# An antibody against a bacterial monooxygenase

How can an antibody cover a surface where greasy side chains lie among charged and polar ones? The site mixes a helical face, neighbouring strands and both ends of the chain, and any polar group buried there needs a partner to replace the water it loses. The target is an antibiotic biosynthesis monooxygenase from a Deltaproteobacteria bacterium, possibly just one domain of it. Every structure and outcome here is a prediction, and nothing has been measured.

Target sequence: MALTKIIIERKIKPGMENEFKRLMQEVLSRAVHSDGFISGETLQSVDDPTLYVTISQWKDISFWNDWVNSTERKKRQEEYERILSEPTRILALRYE

Starting antibody Fv: VH: QVQLQQSGPGLVKPSQTLSLTCTVAGGSSSEDYYLYSWIRQPAGKGLEWIGRIGDDGRTKYNPSLKSRVTISVDTSKNQFSLRLSSVTAEDTAVYYCARVGLNLFHPTYDLHVWGKGTTVTVSS VL: AIRMTQSPSSLSASVGDRVTITCQASQDIAFALNWYQQKPGKAPKLLIYVASKLATGVPSRFSGSGFGTDFTFTISSLQPEDIATYYCQQSWDFPLTFGQGTKLEIK

The predicted pose of the binder on its target:
């Protein structure tokens, strides 16, 4: 197993902040019970208040892949895309 | 400030069911997802995690206790409960409840709040 | 289940001393390690989470470090109010497990 860090960049449409926060909390409520989930946080860009970055940590890339490809998570991703000004960008990283 | 208030009997007979309730006093945030836990500590010994339940009823139990334990939550009453069936003297311990609020935008495990404990003795 | 082994089981130190407690996990748990303080007759209190971050309101004399299997908890200058039992706890895998505890006394 290799500890995996996931970085997700989302740029939200102006005025959709409350819907974004609602979606994030719904995703957290399920992610915390997923196999291999360790932790997560969401930070707002200093220079662009519509840009949010979620950083999460997983026991291994396979657990992230199982989660992100689950039917429920895919449905939540579709909901995100409706309130974003750009497509979601995801980086999956591991420690060297 | 948020406090956890524990209630339940301190003496239970062998083979009966131990039942404890924990009531959340004070504020809860609609922006947090809450996890509620039970932990026990036999006198003069270490801590044992019993299990947890989320606001939505999802549970995880310690496998050593899974056949005998049920944790439940009633968010409308701000309460969560522990039931442990078929108790023996080995279940004598101080039982603690605990709550943590999870929020991705304010990732503070600092909201980790514990009740004061309930001493439970299993004795004839 | 992941076993957590603390060392030492007890220790005595003088006010102002540097105190070090170690915790070893039976497998790699990355940084998923918490430290708790429990004073006599009281519930545990979280001091450090994710191996090294101080909980809100915890004095800066407390610190933690480590990654993988070996973790260290340090009190840089022991104070009288630090008399307690200290526990490590892993949050990597279920069931969550605690070390057996380290009882700290003032000489």
């Amino acid at each position: 197993m290799a500890l995996t860090k996931i970085i997700i960049e989302r740029k939200i449409k102006p005025g959709m902040e409350n819907e974004f926060k609602r979606l994030m909390q719904e995703v957290l409520s399920r992610a915390v019970h997923s196999d291999g989930f360790i932790s997560g946080e969401t930070l707002q860009s200093v220079d662009d208040p519509t840009l949010y970055v979620t950083i999460s940590q997983w026991k291994d890339i396979s657990f992230w892949n199982d989660w992100v490809n689950s039917t429920e998570r895919k449905k939540r991703q579709e909901e995100y895309e409706r309130i974003l000004s750009e497509p979601t960008r995801i980086l999956a990283l591991r420690y060297e | 400030q948020v406090q956890l208030q524990q209630s339940g009997p301190g003496l239970v007979k062998p083979s009966q069911t131990l039942s404890l309730t924990c009531t959340v006093a004070g504020g809860s945030s609609s922006e947090d997802y809450y996890l509620y836990s039970w932990i026990r500590q036999p006198a003069g010994k270490g801590l044992e995690w019993i299990g947890r339940i989320g606001d939505d009823g999802r549970t995880k139990y310690n496998p050593s206790l899974k056949s005998r334990v049920t944790i439940s939550v009633d968010t409308s009453k701000n309460q969560f409960s522990l039931r442990l069936s078929s108790v023996t003297a080995e279940d004598t311990a101080v039982y603690y409840c605990a709550r943590v609020g999870l929020n991705l935008f304010h990732p503070t495990y600092d909201l980790h709040v514990w009740g004061k404990g309930t001493t439970v003795t299993v004795s004839s | 289940a992941i076993r957590m082994t603390q060392s030492p089981s007890s220790l005595s130190a003088s006010v102002g001393d540097r105190v070090t407690i170690t915790c070893q996990a039976s497998q790699d748990i990355a940084f998923a390690l918490n430290w708790y303080q429990q004073k006599p007759g009281k519930a545990p209190k979280l001091l450090i989470y994710v191996a090294s971050k101080l909980a809100t309101g915890v004095p800066s004399r407390f610190s933690g470090s480590g990654f993988g299997t070996d973790f260290t908890f340090t009190i840089s200058s022991l104070q009288p109010e630090d008399i307690a039992t200290y526990y490590c706890q892993q949050s990597w895998d279920f069931p969550l497990t605690f070390g057996q505890g380290t009882k700290l006394e003032i000489k």

Numbering is sequential along each chain. Antibody residues are marked heavy or light, and all others belong to the target. Each mutant is compared with the parent sequence, meaning the best design so far.

## CDR-H3 and the helical face

What follows from heavy phenylalanine 105 to valine, with light alanine 30 to serine? The ring lies against Phe20, Lys21, Met24, Thr42 and Tyr52, while the alanine grazes Leu3. The mutant scores far below the parent sequence and has no reliable pose. Valine is probably too short to replace the ring, though the serine may contribute.

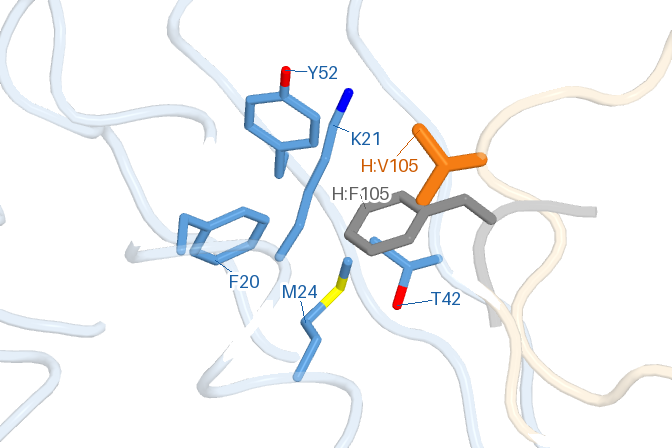
Heavy phenylalanine 105 to valine near Phe20, Met24 and Tyr52, with the old side chain gray, the new one orange and target residues blue. Each close-up shows one of several predicted models, with close polar atoms joined by dashes; the text follows the consensus of the predictions, so the two can differ.

How do heavy tyrosine 33 to phenylalanine and heavy asparagine 103 to tyrosine fare? The original tyrosine touches Ser29, Val32 and His33, hydrogen-bonding to the histidine; the asparagine skims Gln25 and Leu28. The pair is predicted to impair binding. Heavy Phe33 loses His33 and heavy Tyr103 only brushes Leu28, suggesting that a useful hydroxyl goes with nothing in return.

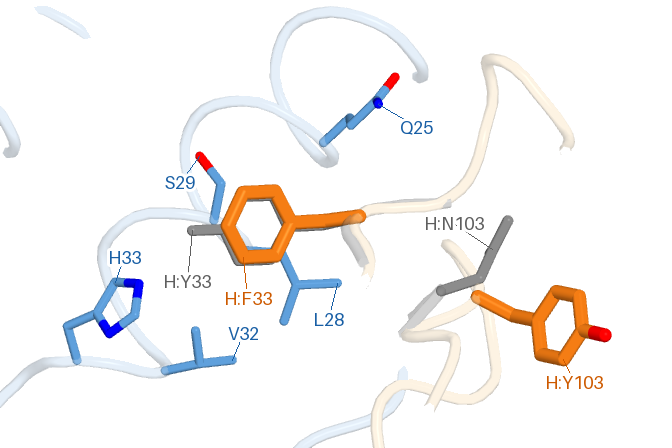
Heavy tyrosine 33 to phenylalanine and asparagine 103 to tyrosine, near Leu28, Ser29 and His33.

What about heavy glycine 101 to threonine, with heavy leucine 104 to alanine? The glycine has no lasting contact. The leucine touches Met24, Leu28, Gly40 and Glu41, and its backbone hydrogen-bonds to that of Thr42. This mutant scores above the parent sequence and replaces it. Heavy Ala104 gives up Gly40 and Glu41 but keeps the rest, adding a backbone hydrogen bond to Gln25. A smaller side chain may seat the loop better, or heavy Thr101, still without steady contact, may stiffen it.

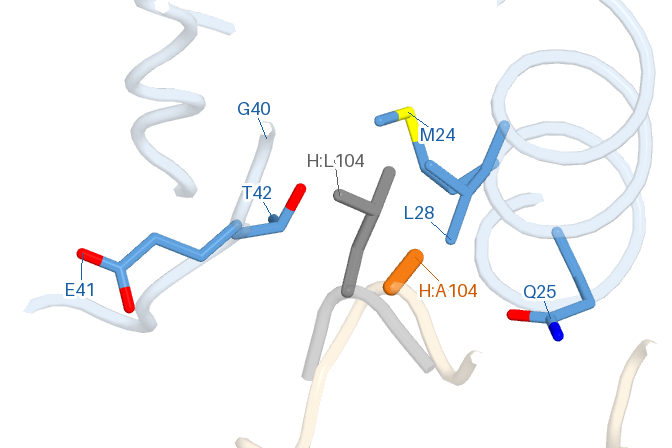
Heavy leucine 104 to alanine, near Met24, Gln25, Leu28 and Thr42.

What happens with heavy tyrosine 33 to leucine, heavy leucine 102 to tyrosine and light aspartate 93 to tryptophan? The old residues respectively hydrogen-bond to His33, rest on Val32 and form a salt bridge with Lys59. The combination is predicted to impair binding severely. No dependable pose emerges, but lost polar partners and added bulk are plausible causes.

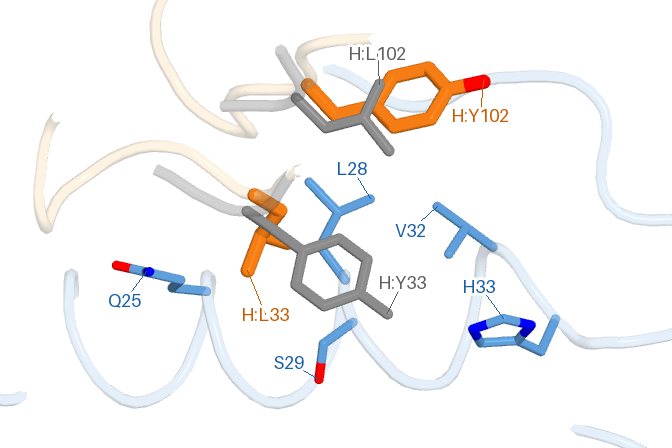
Heavy tyrosine 33 to leucine and leucine 102 to tyrosine, near Ser29, Val32 and His33.

How does heavy leucine 102 to aspartate work with light aspartate 93 to threonine? Besides covering Val32, the leucine bonds through its backbone to Gln25; the original aspartate pairs with Lys59. The result scores far below the parent sequence, again without a trustworthy pose. A charge against hydrophobic surface is probably costly, and the salt bridge is sacrificed too.

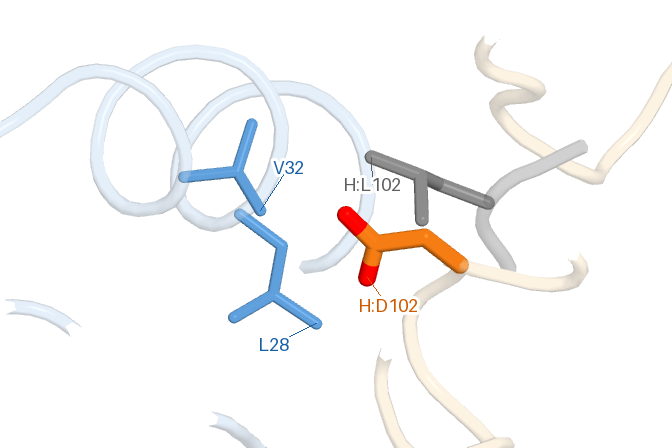
Heavy leucine 102 to aspartate, beside Leu28 and Val32.

And if light aspartate 93 to threonine accompanies heavy alanine 104 to valine? The aspartate engages Lys59, while the alanine touches Met24 and Leu28 and makes backbone bonds to Gln25 and Thr42. These mutations are predicted to impair binding. The threonine keeps a hydrogen bond to Lys59, without the charge pairing. The valine presses on Gln25 instead of bonding to it, and heavy Phe105 loses Phe20, which suggests crowding.

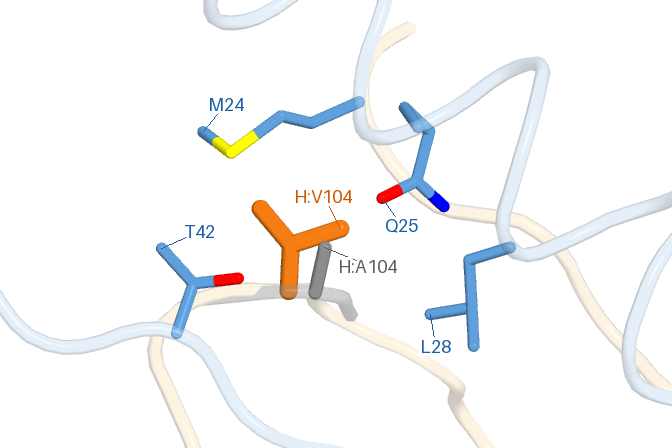
Heavy alanine 104 to valine, among Met24, Gln25, Leu28 and Thr42.

What is the effect of heavy phenylalanine 105 to tyrosine, with heavy tyrosine 109 to arginine? The phenylalanine lies between Phe20, Met24, Thr42 and their neighbours; heavy Tyr109 has no steady contact. The mutant scores below the parent sequence. The new hydroxyl-bearing residue bonds to the Lys21 backbone but loses Thr42, so the ring may be displaced. The arginine finds no partner and could act indirectly.

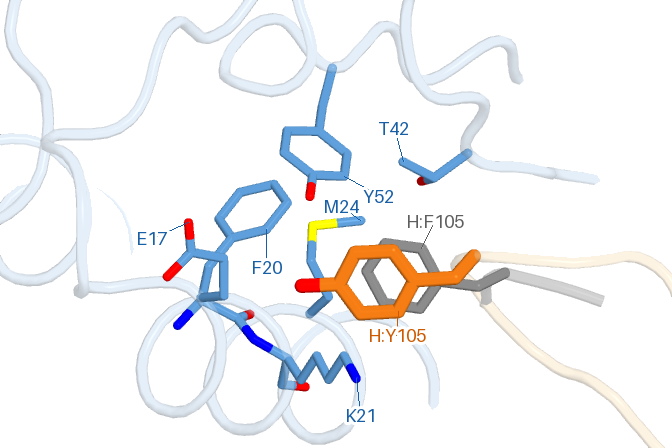
Heavy phenylalanine 105 to tyrosine, near Phe20, Lys21, Thr42 and Tyr52.

## CDR-L1 and CDR-H2

What comes of light alanine 30 to tyrosine and light alanine 32 to valine? The first barely reaches Leu3, and the second makes no regular contact. Together they are predicted to improve binding, and both enter the parent sequence. Light Tyr30 lies against Ala2, Leu3 and Tyr95 and hydrogen-bonds to the Leu3 backbone, while light Val32 reaches Ile38. Covering this surface apparently outweighs losing light Trp92's backbone bond to Lys59.

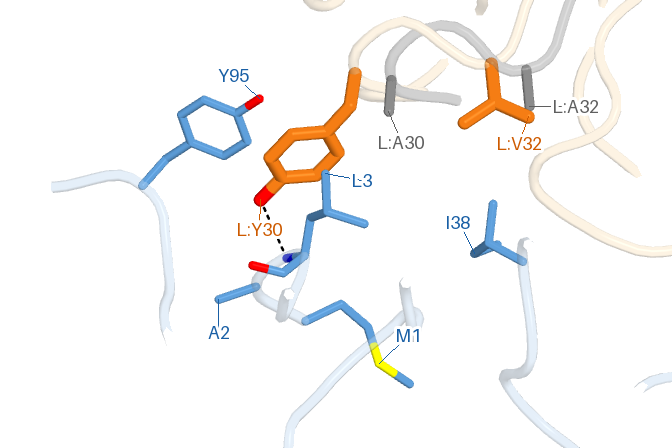
Light alanine 30 to tyrosine and alanine 32 to valine, near Ala2, Leu3, Ile38 and Tyr95.

How do heavy aspartate 56 to arginine, heavy arginine 58 to threonine and light phenylalanine 31 to tryptophan combine? The aspartate grazes Arg30 and His33, and the old arginine touches His33 near the like-charged Arg30. The phenylalanine meets Leu3, Gln57 and Tyr95. Scoring above the parent sequence, this mutant takes its place. Heavy Arg56 hydrogen-bonds to the side chain and backbone of Ser29, heavy Thr58 keeps His33, and light Trp31 hydrogen-bonds to Tyr95. The added bonds may explain the gain better than charge does, since the new arginine also sits near Arg30.

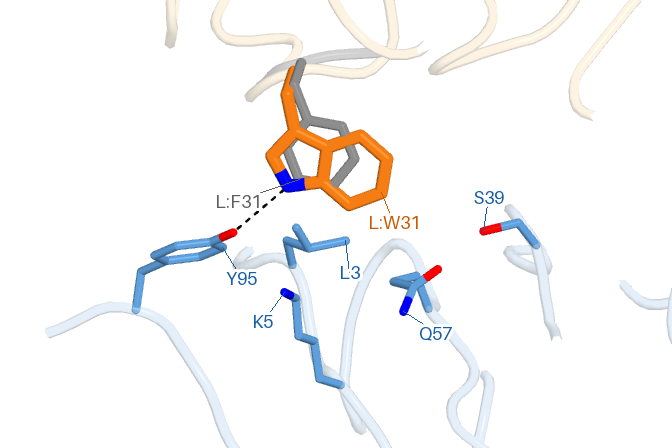
Light phenylalanine 31 to tryptophan, near Leu3, Gln57 and Tyr95.

## Around Val32, His33 and Leu3

What do heavy glycine 54 to tyrosine, heavy leucine 102 to valine and light aspartate 93 to glutamate do? The originals skim His33, cover Val32 and pair with Lys59, respectively. The set is predicted to impair binding sharply. Yet the tyrosine reaches Val32 and His33, the valine adds Leu28, and the salt bridge survives. Heavy Arg56 loses Ser29, perhaps displaced by the nearby ring.

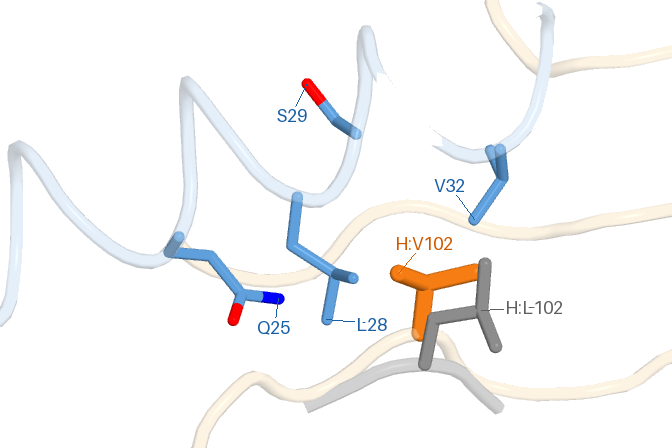
Heavy leucine 102 to valine, near Gln25, Leu28 and Val32.

Where do heavy tyrosine 33 to leucine, light tyrosine 30 to lysine and light aspartate 93 to asparagine lead? These positions bond to His33, the Leu3 backbone and Lys59. The mutant scores far below the parent sequence. The leucine shifts toward Gln25 and Leu28, the lysine hardly touches Leu3, and the asparagine offers Lys59 only a neutral hydrogen bond. Heavy Arg56 also releases Ser29, so the losses probably accumulate.

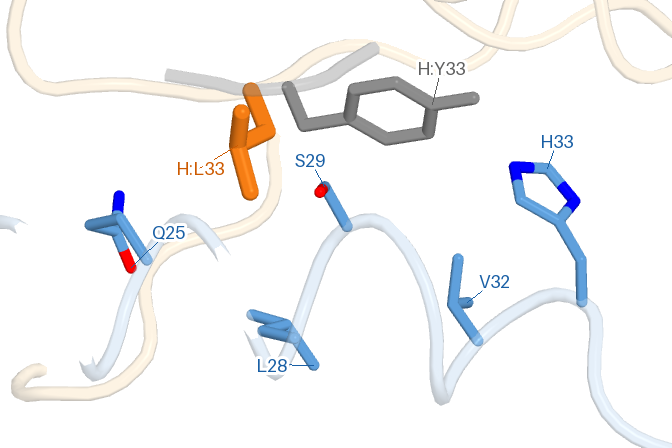
Heavy tyrosine 33 to leucine, near Gln25, Leu28, Ser29 and His33.

What changes with heavy leucine 102 to alanine and light tyrosine 30 to threonine? The leucine covers Val32, and the tyrosine spans Ala2, Leu3 and Tyr95. The pair is predicted to impair binding. The alanine keeps the backbone bond to Gln25 but misses Val32, the threonine merely brushes Leu3, and light Trp31 and Phe67 lose Tyr95. Both replacements seem too short.

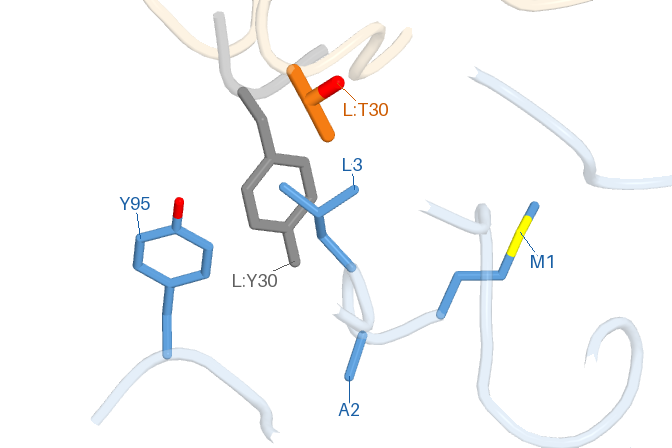
Light tyrosine 30 to threonine, beside Ala2, Leu3 and Tyr95.

## The aromatic positions and their neighbours

What results from heavy tyrosine 109 to leucine, with light tryptophan 31 to asparagine? The tyrosine has no steady contact, whereas the tryptophan touches Leu3 and Gln57 and bonds to Tyr95. This mutant scores below the parent sequence. Neither replacement engages the target, making the missing indole the likelier cause, although heavy Tyr109 might support its loop.

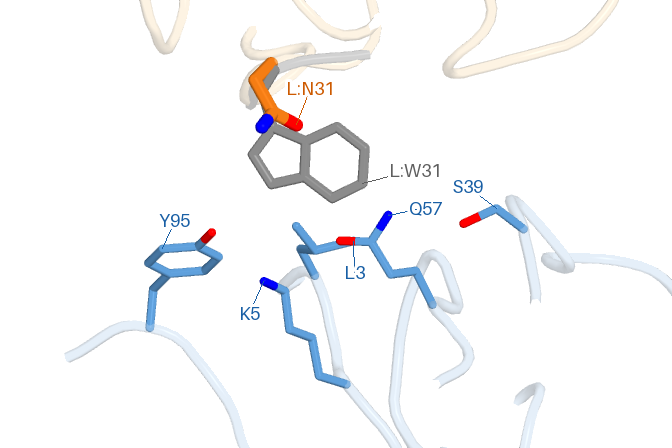
Light tryptophan 31 to asparagine, near Leu3, Gln57 and Tyr95.

How do heavy phenylalanine 105 to isoleucine and light tyrosine 30 to tryptophan perform? One ring sits by Phe20, Met24 and Tyr52, the other by Ala2, Leu3 and Tyr95. They leave a mutant that scores far below the parent sequence. The isoleucine has no steady contact, and the tryptophan retains Leu3 alone, without the hydrogen bond. Shape appears to matter beyond hydrophobicity.

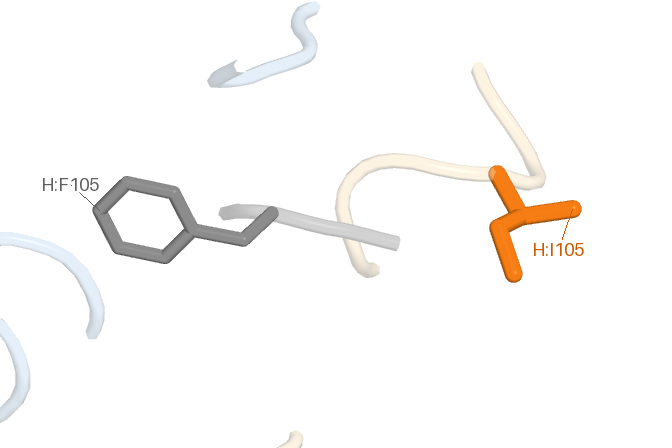
Heavy phenylalanine 105 to isoleucine, with the old binder laid onto the new pose and no target residue close enough to draw.

What about heavy asparagine 103 to tyrosine, with light tyrosine 30 to valine? The asparagine grazes Gln25 and Leu28, while the original tyrosine lies along Ala2 and Leu3. The mutations are predicted to impair binding greatly, and no credible pose results. Valine presumably lacks the tyrosine's reach and hydroxyl, and the added ring may disturb CDR-H3.

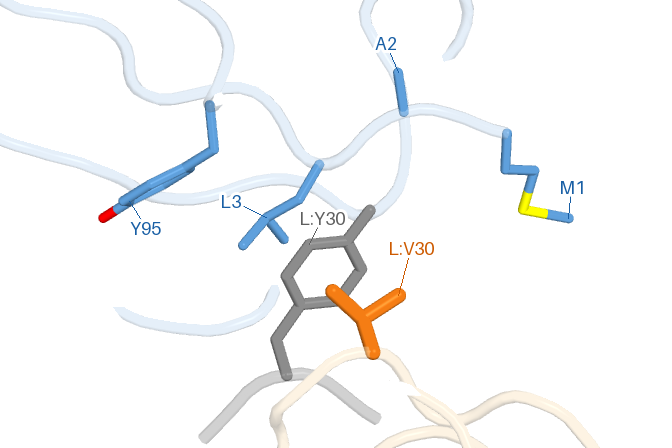
Light tyrosine 30 to valine, near Ala2, Leu3 and Tyr95.

What happens when heavy tyrosine 33 to phenylalanine joins heavy alanine 104 to phenylalanine? The tyrosine touches Ser29 and bonds to His33; the alanine sits against Met24 and Leu28. The mutant scores far below the parent sequence. Heavy Phe33 loses His33, while heavy Phe104 keeps its backbone bonds and adds Gly40. Heavy Arg56 loosens on Ser29 and light Tyr30 loses Ala2, hinting that bulk shifts the antibody, though the missing hydroxyl may share the blame.

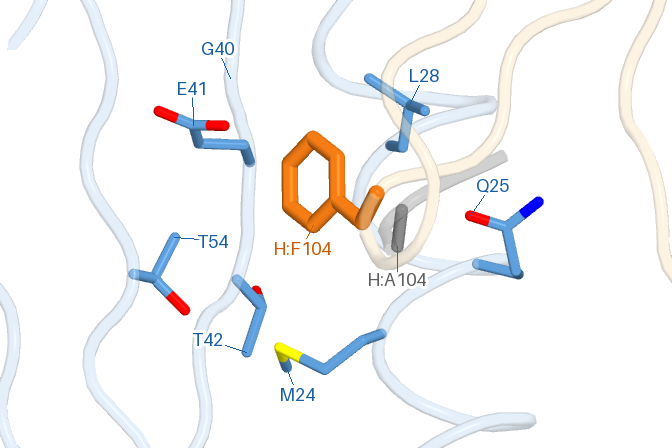
Heavy alanine 104 to phenylalanine, near Met24, Leu28, Gly40 and Thr42.

## The whole interface

The best design carries heavy Arg56, Thr58, Thr101 and Ala104 with light Tyr30, Trp31 and Val32. It scores far above the starting antibody, and its interface is modelled with confidence.

Final sequence: VH: QVQLQQSGPGLVKPSQTLSLTCTVAGGSSSEDYYLYSWIRQPAGKGLEWIGRIGDRGTTKYNPSLKSRVTISVDTSKNQFSLRLSSVTAEDTAVYYCARVTLNAFHPTYDLHVWGKGTTVTVSS VL: AIRMTQSPSSLSASVGDRVTITCQASQDIYWVLNWYQQKPGKAPKLLIYVASKLATGVPSRFSGSGFGTDFTFTISSLQPEDIATYYCQQSWDFPLTFGQGTKLEIK

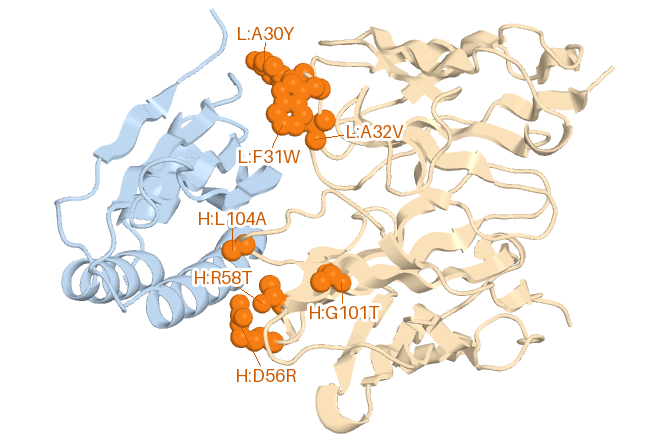
The final complex, with the target pale blue, the antibody pale orange and side chains that differ from the start as orange spheres.

Because mutations always come in groups, preferences at single positions are inferences. In CDR-H3, the predictions favor phenylalanine at heavy 105 against Phe20, Met24 and Tyr52, a small residue at heavy 104 with backbone bonds to Gln25 and Thr42, and leucine at heavy 102 over Val32. Along the helix, they favor hydrogen bonds from heavy Tyr33 to His33 and from heavy Arg56 to Ser29.

In the light chain, they favor Tyr30 and Trp31 over the target's Leu3 and Tyr95, and Asp93 opposite its Lys59, with light Val32 and Trp92 covering Ile38. They weigh against replacing the contacting rings with smaller side chains, removing those tyrosine hydroxyls, adding bulk at heavy 54, 103 or 104, and placing a charge against Val32.